A loop proline, just ahead of a helix bearing leucine and lysine side chains, marks the site that this nanobody (VHH) is modelled to cover on its target, a UPF0033 domain-containing protein. None of these binders was made or tested, so structures and outcomes alike are computed.

The target sequence is MSDADSRLDAGAESPVFDQDVDASGLTCPLPILRAKKALAQMESGQVVRVITTDRNAIRDFQAFARQTGNALVAQQEADGRCVHFLRRR

The starting binder is QWQLVESGGGLVQAGGSLRLSCTASGFTFEIELIGWYRQTAGNEREWVAFIDDGGFILYADSVEGRFTISRDNAKNTVYLQMNSLKPEDTAVYYCAAIIWDEVRGKFVSYWGQGTPVTVSS

The predicted pose of the binder on its target:
Amino acid sequence: MSDADSRLDAGAESPVFDQDVDASGLTCPLPILRAKKALAQMESGQVVRVITTDRNAIRDFQAFARQTGNALVAQQEADGRCVHFLRRR
Amino acid sequence: QWQLVESGGGLVQAGGSLRLSCTASGFTFEIELIGWYRQTAGNEREWVAFIDDGGFILYADSVEGRFTISRDNAKNTVYLQMNSLKPEDTAVYYCAAIIWDEVRGKFVSYWGQGTPVTVSS
């Protein structure tokens, strides 16, 4: 079994997270479905990191957070990727 | 064989309403999400509204408060009630079902033919 990538780099410049979801190559709403499924298995206050390549994901995760009450803690964009951090309500 | 059959599109004045319907049949796998995308000429399709098998609903920011998605399980039909329509809502609206494909081990999207909606100013 390999370690999660979160252990290697996540704490250097971004929020601490408890779950990591790679939704690269997926178009909305699939990244949102993946995030919803992960959040359902998490405790209140825990953070999921979601990685996306769909250029619309920034706005879509903002809508998701607002409509579900999960907090959108941060969004980061680099190298054709967006990374979304959501805290379970 | 699966089918997604859409109806309800047309021409309407700004401020008006339309109700779209999508009937799903013939799917052998569980539908995770079903709902609506729309596409304008020269642009990518964008999602509009979805409902899952547990009643979770999500709207795009541009339609929240104006559009309502609902499901009639007895008819296996999903509706999109579109109120307070604006010219920017003009698009071809597609019903879409998102299904877990057990053979491929991934989610797959299935599309209807699309139903055009024109909102004149």
């Amino acid at each position: 079994m390999s370690d999660a990538d979160s252990r290697l780099d996540a704490g250097a410049e971004s929020p601490v997270f408890d779950q990591d979801v790679d939704a690269s190559g997926l178009t909305c709403p699939l990244p949102i479905l993946r995030a919803k499924k992960a959040l359902a298995q998490m405790e209140s206050g825990q953070v999921v990191r979601v990685i996306t390549t769909d250029r619309n994901a920034i706005r879509d995760f903002q809508a998701f957070a607002r409509q579900t009450g999960n907090a959108l803690v941060a969004q980061q964009e680099a190298d054709g990727r967006c990374v979304h951090f959501l805290r379970r309500r | 064989q699966w089918q997604l059959v859409e109806s309800g599109g047309g021409l309407v004045q700004a401020g008006g309403s339309l109700r779209l319907s999508c009937t799903a049949s013939g799917f052998t796998f569980e539908i995770e999400l079903i709902g609506w995308y729309r596409q304008t000429a020269g642009n990518e399709r964008e999602w509009v509204a979805f409902i899952d098998d547990g009643g979770f609903i999500l709207y795009a920011d541009s339609v929240e408060g104006r559009f309502t998605i609902s499901r009639d399980n007895a008819k296996n039909t999903v509706y999109l009630q579109m109120n307070s329509l604006k010219p920017e809502d003009t698009a071809v609206y597609y019903c879409a079902a998102i299904i877990w494909d057990e053979v491929r081990g991934k989610f797959v999207s299935y599309w209807g033919q699309g139903t055009p909606v024109t909102v004149s100013s």

Residues are numbered sequentially along each chain, not by an antibody scheme. On the target, that proline is Pro29, the adjoining helix carries Leu30, Leu33, Lys36 and Lys37, and a second helix presents Asp60, Phe64, Arg66 and Gln67. The binder meets this surface with its framework and all three CDR loops. Each round applies one or two swaps to the current lead, meaning the best design so far.

## Round 1: F56T/I98M

Might the F56T/I98M variant be expected to bind the target more poorly? Yes, poorer binding is expected, and the starting design remains the lead.

In CDR2, the binder's Phe56 rests against target Lys36, Phe64 and Thr68, whereas the smaller threonine reaches only Lys36. In CDR3, Met98 keeps isoleucine's contact with target Leu30 and adds Pro29. Losing the ring is the likelier cause, though the paired swaps cannot be separated.

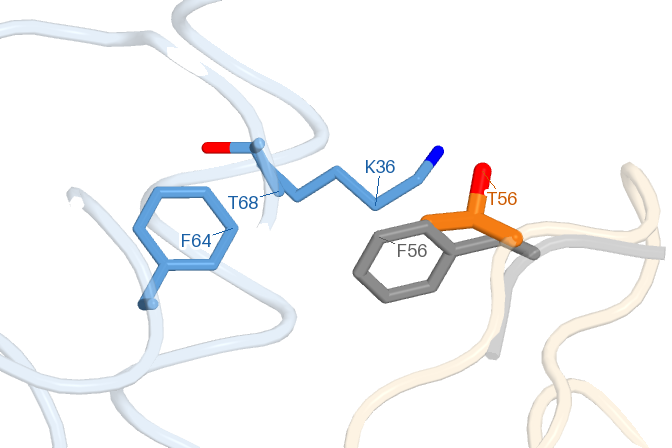
F56T is shown with the old side chain in gray, the new one in orange, and target Lys36, Phe64 and Thr68 in blue. Here and below, any dashes link polar atoms that lie close in one sampled model; the discussion ignores those that don't recur across predictions.

## Round 2: F50L/F56Y

Can you tell whether F50L/F56Y compromises binding? It is predicted to do so severely, and both swaps are dropped.

Both CDR2 positions keep their target partners: Pro29 for residue 50, and Lys36, Phe64 and Thr68 for residue 56. The contacts therefore do not explain the loss. Leucine may fit proline less well than a flat ring does, or the tyrosine hydroxyl may be awkward to bury.

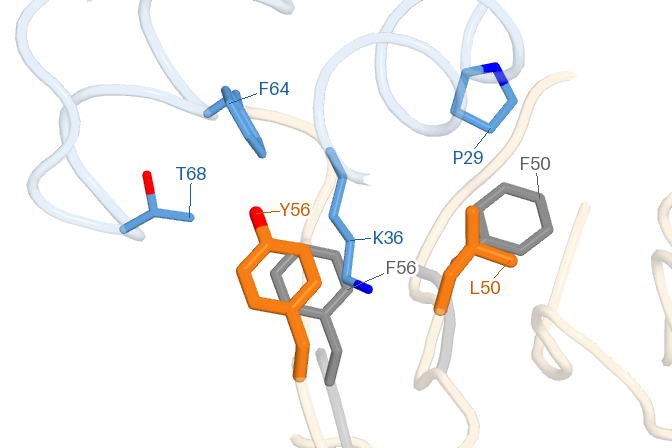
F50L and F56Y appear with target Pro29, Lys36, Phe64 and Thr68.

## Round 3: D52Q/F107T

Is D52Q/F107T favourable or unfavourable for binding? It is computed to be unfavourable, so the lead stands.

The binder's Asp52, in CDR2, forms a salt bridge with target Lys36, which neutral glutamine merely lies against. In CDR3, Phe107 spans target Leu30, Leu33, Arg34 and Lys37, while threonine retains just the leucines. The binder also shifts, and its Trp47 loses target Asp60. Either the missing charge or the smaller nonpolar surface could be responsible.

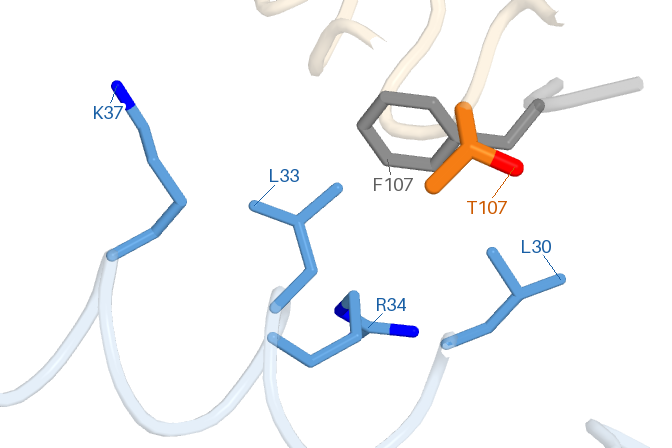
F107T is shown beside target Leu30, Leu33, Arg34 and Lys37.

## Round 4: I57Y/L58G

Does I57Y/L58G make the binder less effective? No, it is predicted to bind about equally well, and the lead is kept.

Glycine removes the CDR2 side chain that lies against target Ile32, Phe64 and Gln67. Next door, Ile57 only grazes Gln67, but Tyr57 leans on it and makes a backbone hydrogen bond. The binder resettles, its Asp53 pairing with target Lys36 while its Tyr37 leaves Cys28 and Pro29. Gains and losses may roughly cancel.

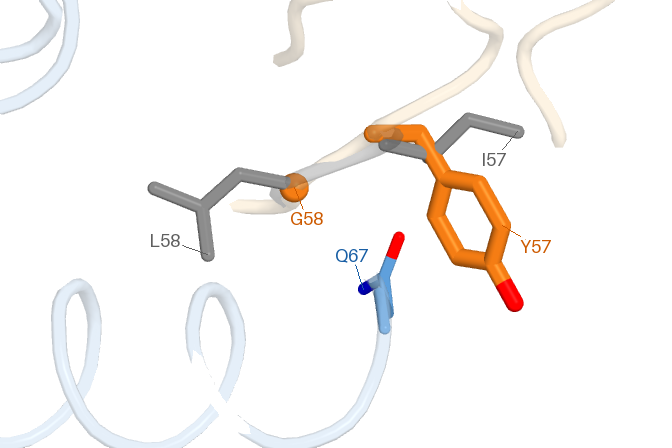
I57Y and L58G are shown near target Gln67, with the old binder laid onto the new pose.

## Round 5: I57T

What affinity change is expected for I57T? None to speak of, and the swap is not carried forward.

Isoleucine and threonine at this CDR2 position both just brush target Gln67. With so little contact, a smaller and more polar side chain probably has little to alter.

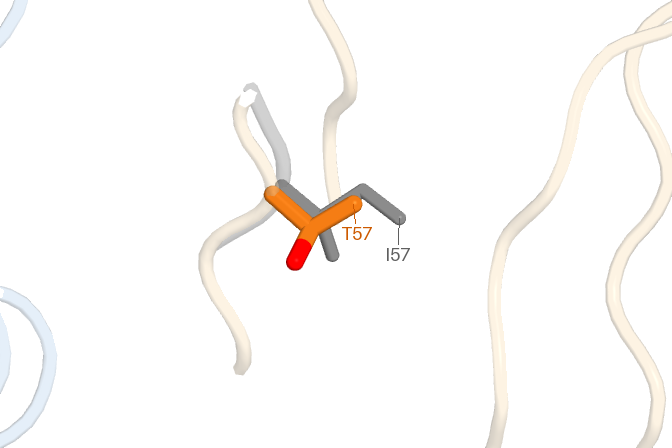
I57T is shown with no target residue close enough to draw.

## Round 6: E32W

Does E32W bring about stronger binding than the current lead's? No, predicted binding is about the same, so glutamate stays.

The binder's Glu32, in CDR1, makes a salt bridge with target Lys37, while tryptophan finds no lasting partner. Binder Tyr37 also loses target Cys28 and Pro29, and Phe107 loses target Leu33. The contacts do not show why this costs so little, although salt bridges exposed to water are often weak.

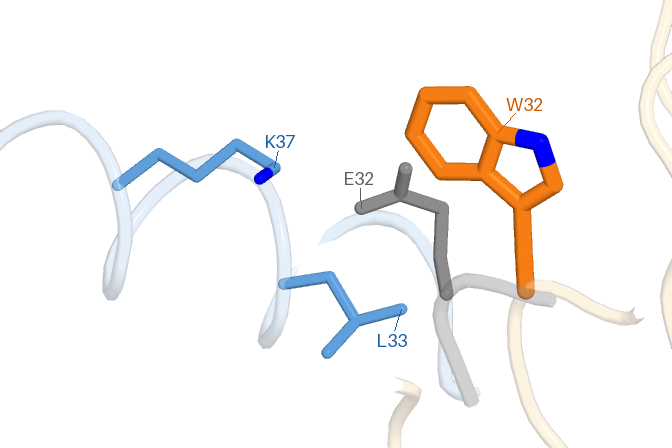
E32W appears with target Leu33 and Lys37.

## Round 7: F107Y

Should we expect the F107Y variant to bind more poorly? No, it is predicted to bind better, and it becomes the current lead.

Tyrosine adds a hydroxyl to the CDR3 ring. It holds on to target Leu30 and Leu33 but gives up Arg34 and Lys37. Elsewhere, binder Phe50 gains target Ile32 and binder Tyr37 loses Pro29. These exchanges do not clearly explain the gain, though a ring with a polar tip may suit leucines bordered by charged residues.

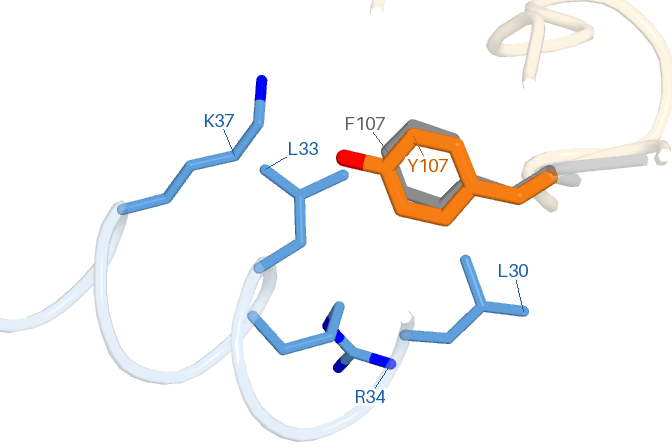
F107Y is shown against target Leu30, Leu33, Arg34 and Lys37.

## Round 8: Y107L

Would you say Y107L compromises binding? Yes, modelled binding weakens, and Tyr107 is retained.

Leucine touches target Leu30 and Leu33 just as tyrosine does. However, the binder's own Leu33 loses target Pro29, and its Phe50 loses Ile32. Nonpolar character alone seems insufficient here, and tyrosine may help seat the surrounding interface.

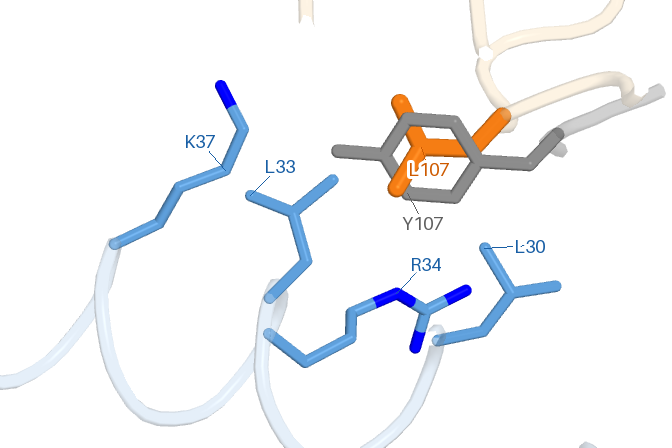
Y107L is shown with target Leu30, Leu33, Arg34 and Lys37.

## Round 9: F56N/Y107F

Does F56N/Y107F count as favourable or unfavourable for binding? The prediction is strongly unfavourable, and neither swap is kept.

The binder's Asn56 hardly reaches target Lys36 and abandons Phe64 and Thr68. Phe107 recovers target Arg34 and Lys37, but it also reverses the swap that helped in round 7. Since this loss is larger than that gain, removing the ring at position 56 probably adds its own cost.

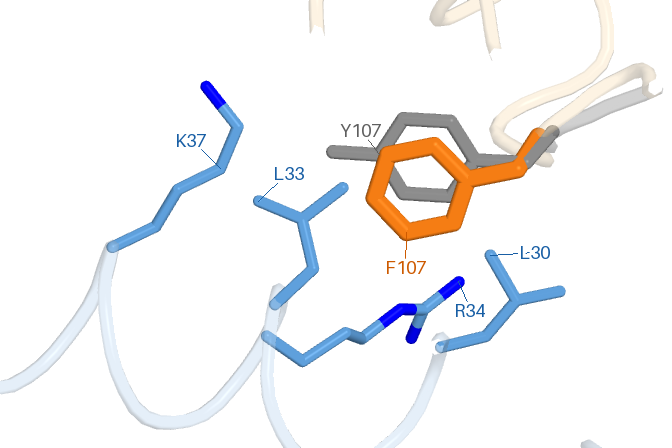
Y107F appears beside target Leu30, Leu33, Arg34 and Lys37.

## Round 10: Y59N/I98S

Does Y59N/I98S render the binder less effective? No, it is predicted to bind more effectively, and both swaps join Tyr107 in the current lead.

In CDR2, Asn59 preserves the hydrogen bond to target Gln67, which uses the binder's backbone and so needs no tyrosine. In CDR3, residue 98 only skims target Leu30 before and after. The framework's Tyr37 and Trp47 both gain contact with target Pro29. Smaller side chains may let the framework settle closer, but neither swap can be credited alone.

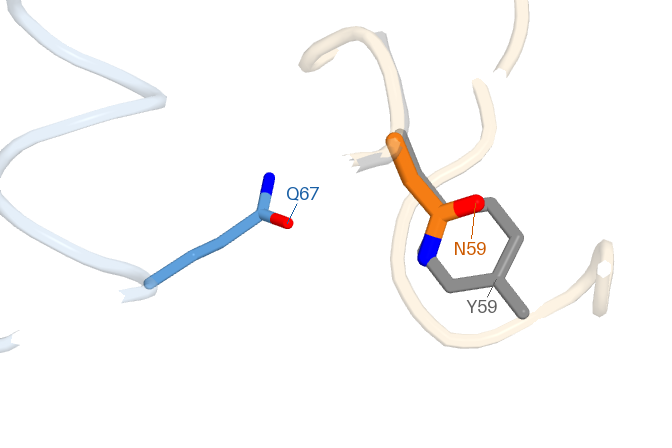
Y59N is shown next to target Gln67.

## Round 11: Y107F

What is the expected affinity change for Y107F on this lead? A decrease, so tyrosine stays.

In this background either ring contacts target Leu26, Leu30, Leu33 and Arg34, which leaves the difference unexplained. Still, the swap isolates the hydroxyl, and the result agrees with round 7. Two side chains can share all their neighbours without being equivalent.

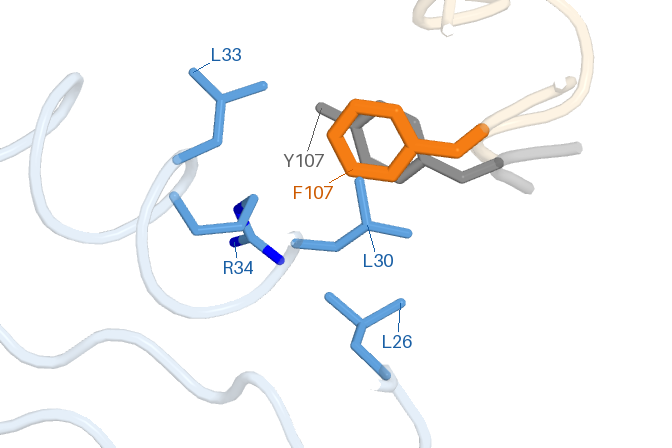
Y107F is shown among target Leu26, Leu30, Leu33 and Arg34.

## Round 12: G54D

Does G54D give stronger binding than the current lead's? Yes, stronger binding is predicted, and Asp54 is carried forward.

The binder's Gly54, in CDR2, has no stable contact with the target. Aspartate forms a salt bridge with target Lys36, which binder Asp52 also engages. The added negative charge plausibly complements this basic stretch of helix, and it comes without sacrificing an existing side chain.

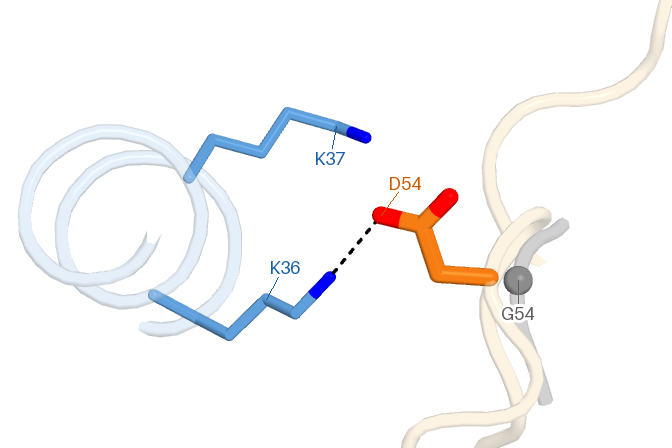
G54D appears with target Lys36 and Lys37.

## Round 13: L58K/N59F

Might L58K/N59F be expected to bind more poorly? Yes, far poorer binding is expected, and the lead is unchanged.

The binder's Leu58 lies against target Phe64 and Gln67, whereas lysine forms a salt bridge with target Asp60. Phe59 loses the backbone hydrogen bond to Gln67. The binder moves, and its Trp47 gives up both Pro29 and its hydrogen bond to Asp60. The new charge pair apparently cannot repay this disruption, whichever swap drives it.

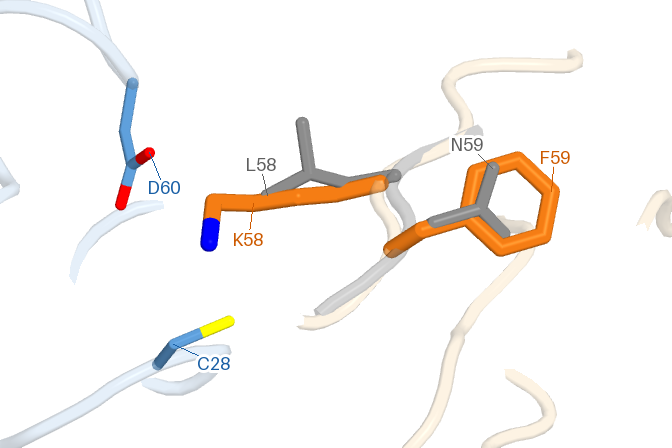
L58K and N59F are shown with target Cys28 and Asp60, the old binder being laid onto the new pose.

## Round 14: Y107M

Can you tell if Y107M compromises binding? It does in the prediction, and the swap is set aside.

Of tyrosine's target partners, Leu26, Leu30, Leu33 and Arg34, methionine keeps only Leu30. In the framework, Asp61 loses target Arg59, and Glu64 loses its hydrogen bond to target Gln67. A slim, flexible chain seems to cover this patch less well than a broad ring.

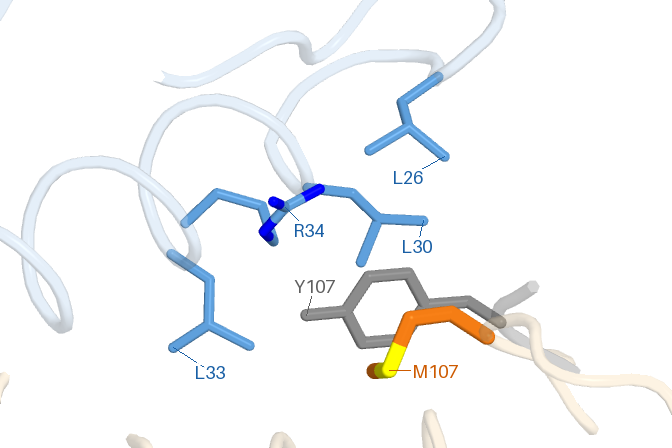
Y107M is shown against target Leu26, Leu30, Leu33 and Arg34.

## Round 15: Y107Q

Would you call Y107Q favourable or unfavourable for binding? It is computed to be very unfavourable, so the lead holds.

Glutamine hydrogen-bonds to target Thr27, including its backbone, and still touches Leu30, but it leaves Leu26, Leu33 and Arg34. The binder's Tyr37 and Trp47 also come off target Pro29. The new hydrogen bonds, which must compete with water, probably cannot make up for the lost packing.

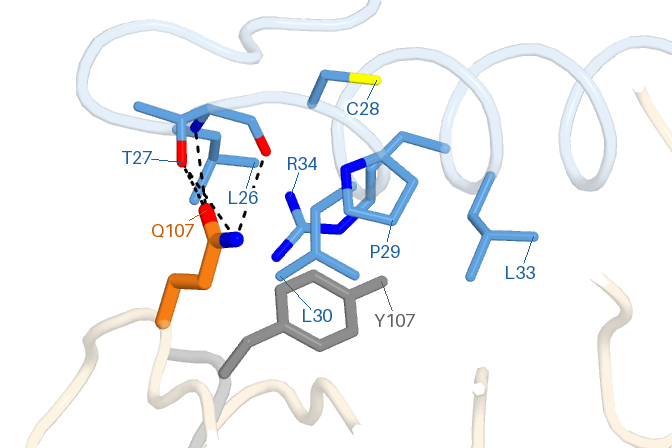
Y107Q appears with target Leu26, Thr27, Cys28, Pro29, Leu30, Leu33 and Arg34.

## Round 16: Y107N

Does Y107N leave the binder less effective? Yes, it is predicted to bind less well, and tyrosine is kept.

Asparagine makes only glancing contact with target Arg34 and loses the leucines. The same framework contacts disappear as with methionine. A short polar side chain looks ill suited to this largely nonpolar patch.

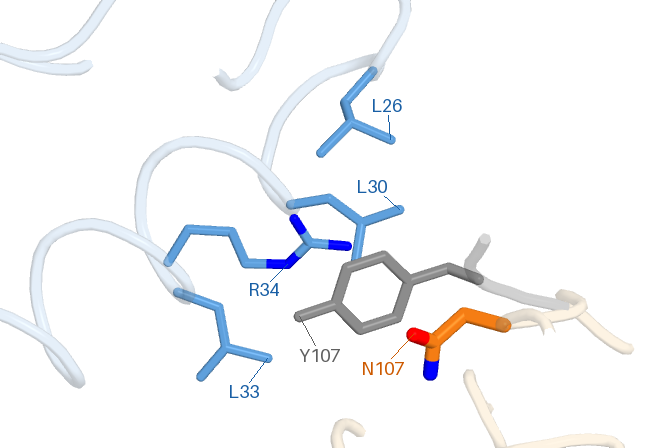
Y107N is shown beside target Leu26, Leu30, Leu33 and Arg34.

## What the target wants

The best design overall carries G54D/Y59N/I98S/F107Y. It is predicted to bind far better than the start, and its interface is modelled with confidence.

Its sequence is QWQLVESGGGLVQAGGSLRLSCTASGFTFEIELIGWYRQTAGNEREWVAFIDDDGFILNADSVEGRFTISRDNAKNTVYLQMNSLKPEDTAVYYCAASIWDEVRGKYVSYWGQGTPVTVSS

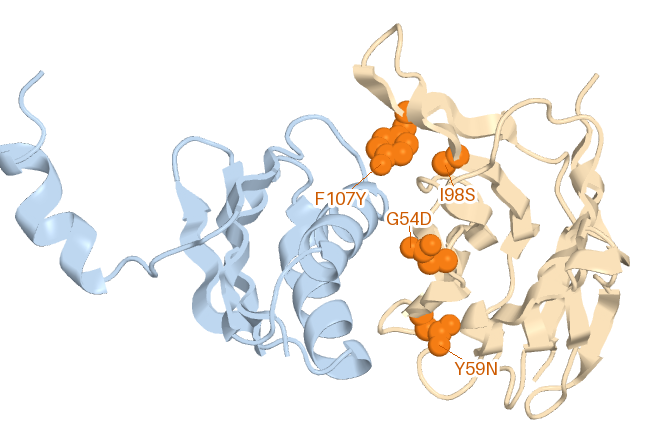
The whole final complex shows the target in pale blue, the binder in pale orange, and the side chains that differ from the start as orange spheres.

The predictions favour tyrosine at binder position 107, lying across target Leu26, Leu30, Leu33 and Arg34. They also favour an acidic CDR2, with Asp52 and Asp54 meeting target Lys36 and Asp53 meeting Lys37, although only Asp54 is tested on its own. The binder's aromatic Tyr37, Trp47 and Phe50 gather around target Pro29, while its nonpolar Phe56 and Leu58 cover target Phe64. Framework Asp61 and Glu64 pair with target Arg66, and the backbone of residue 59 holds target Gln67. The smaller Asn59 and Ser98 are favoured as a pair, and binder positions 32 and 57 tolerate the swaps tried.

The predictions argue against replacing Tyr107, even with phenylalanine. On the less direct evidence of paired swaps, they also discourage changing Phe50 or Phe56, neutralizing Asp52, or combining lysine at 58 with phenylalanine at 59. They favour a new polar contact that adds to the existing packing over one that displaces it.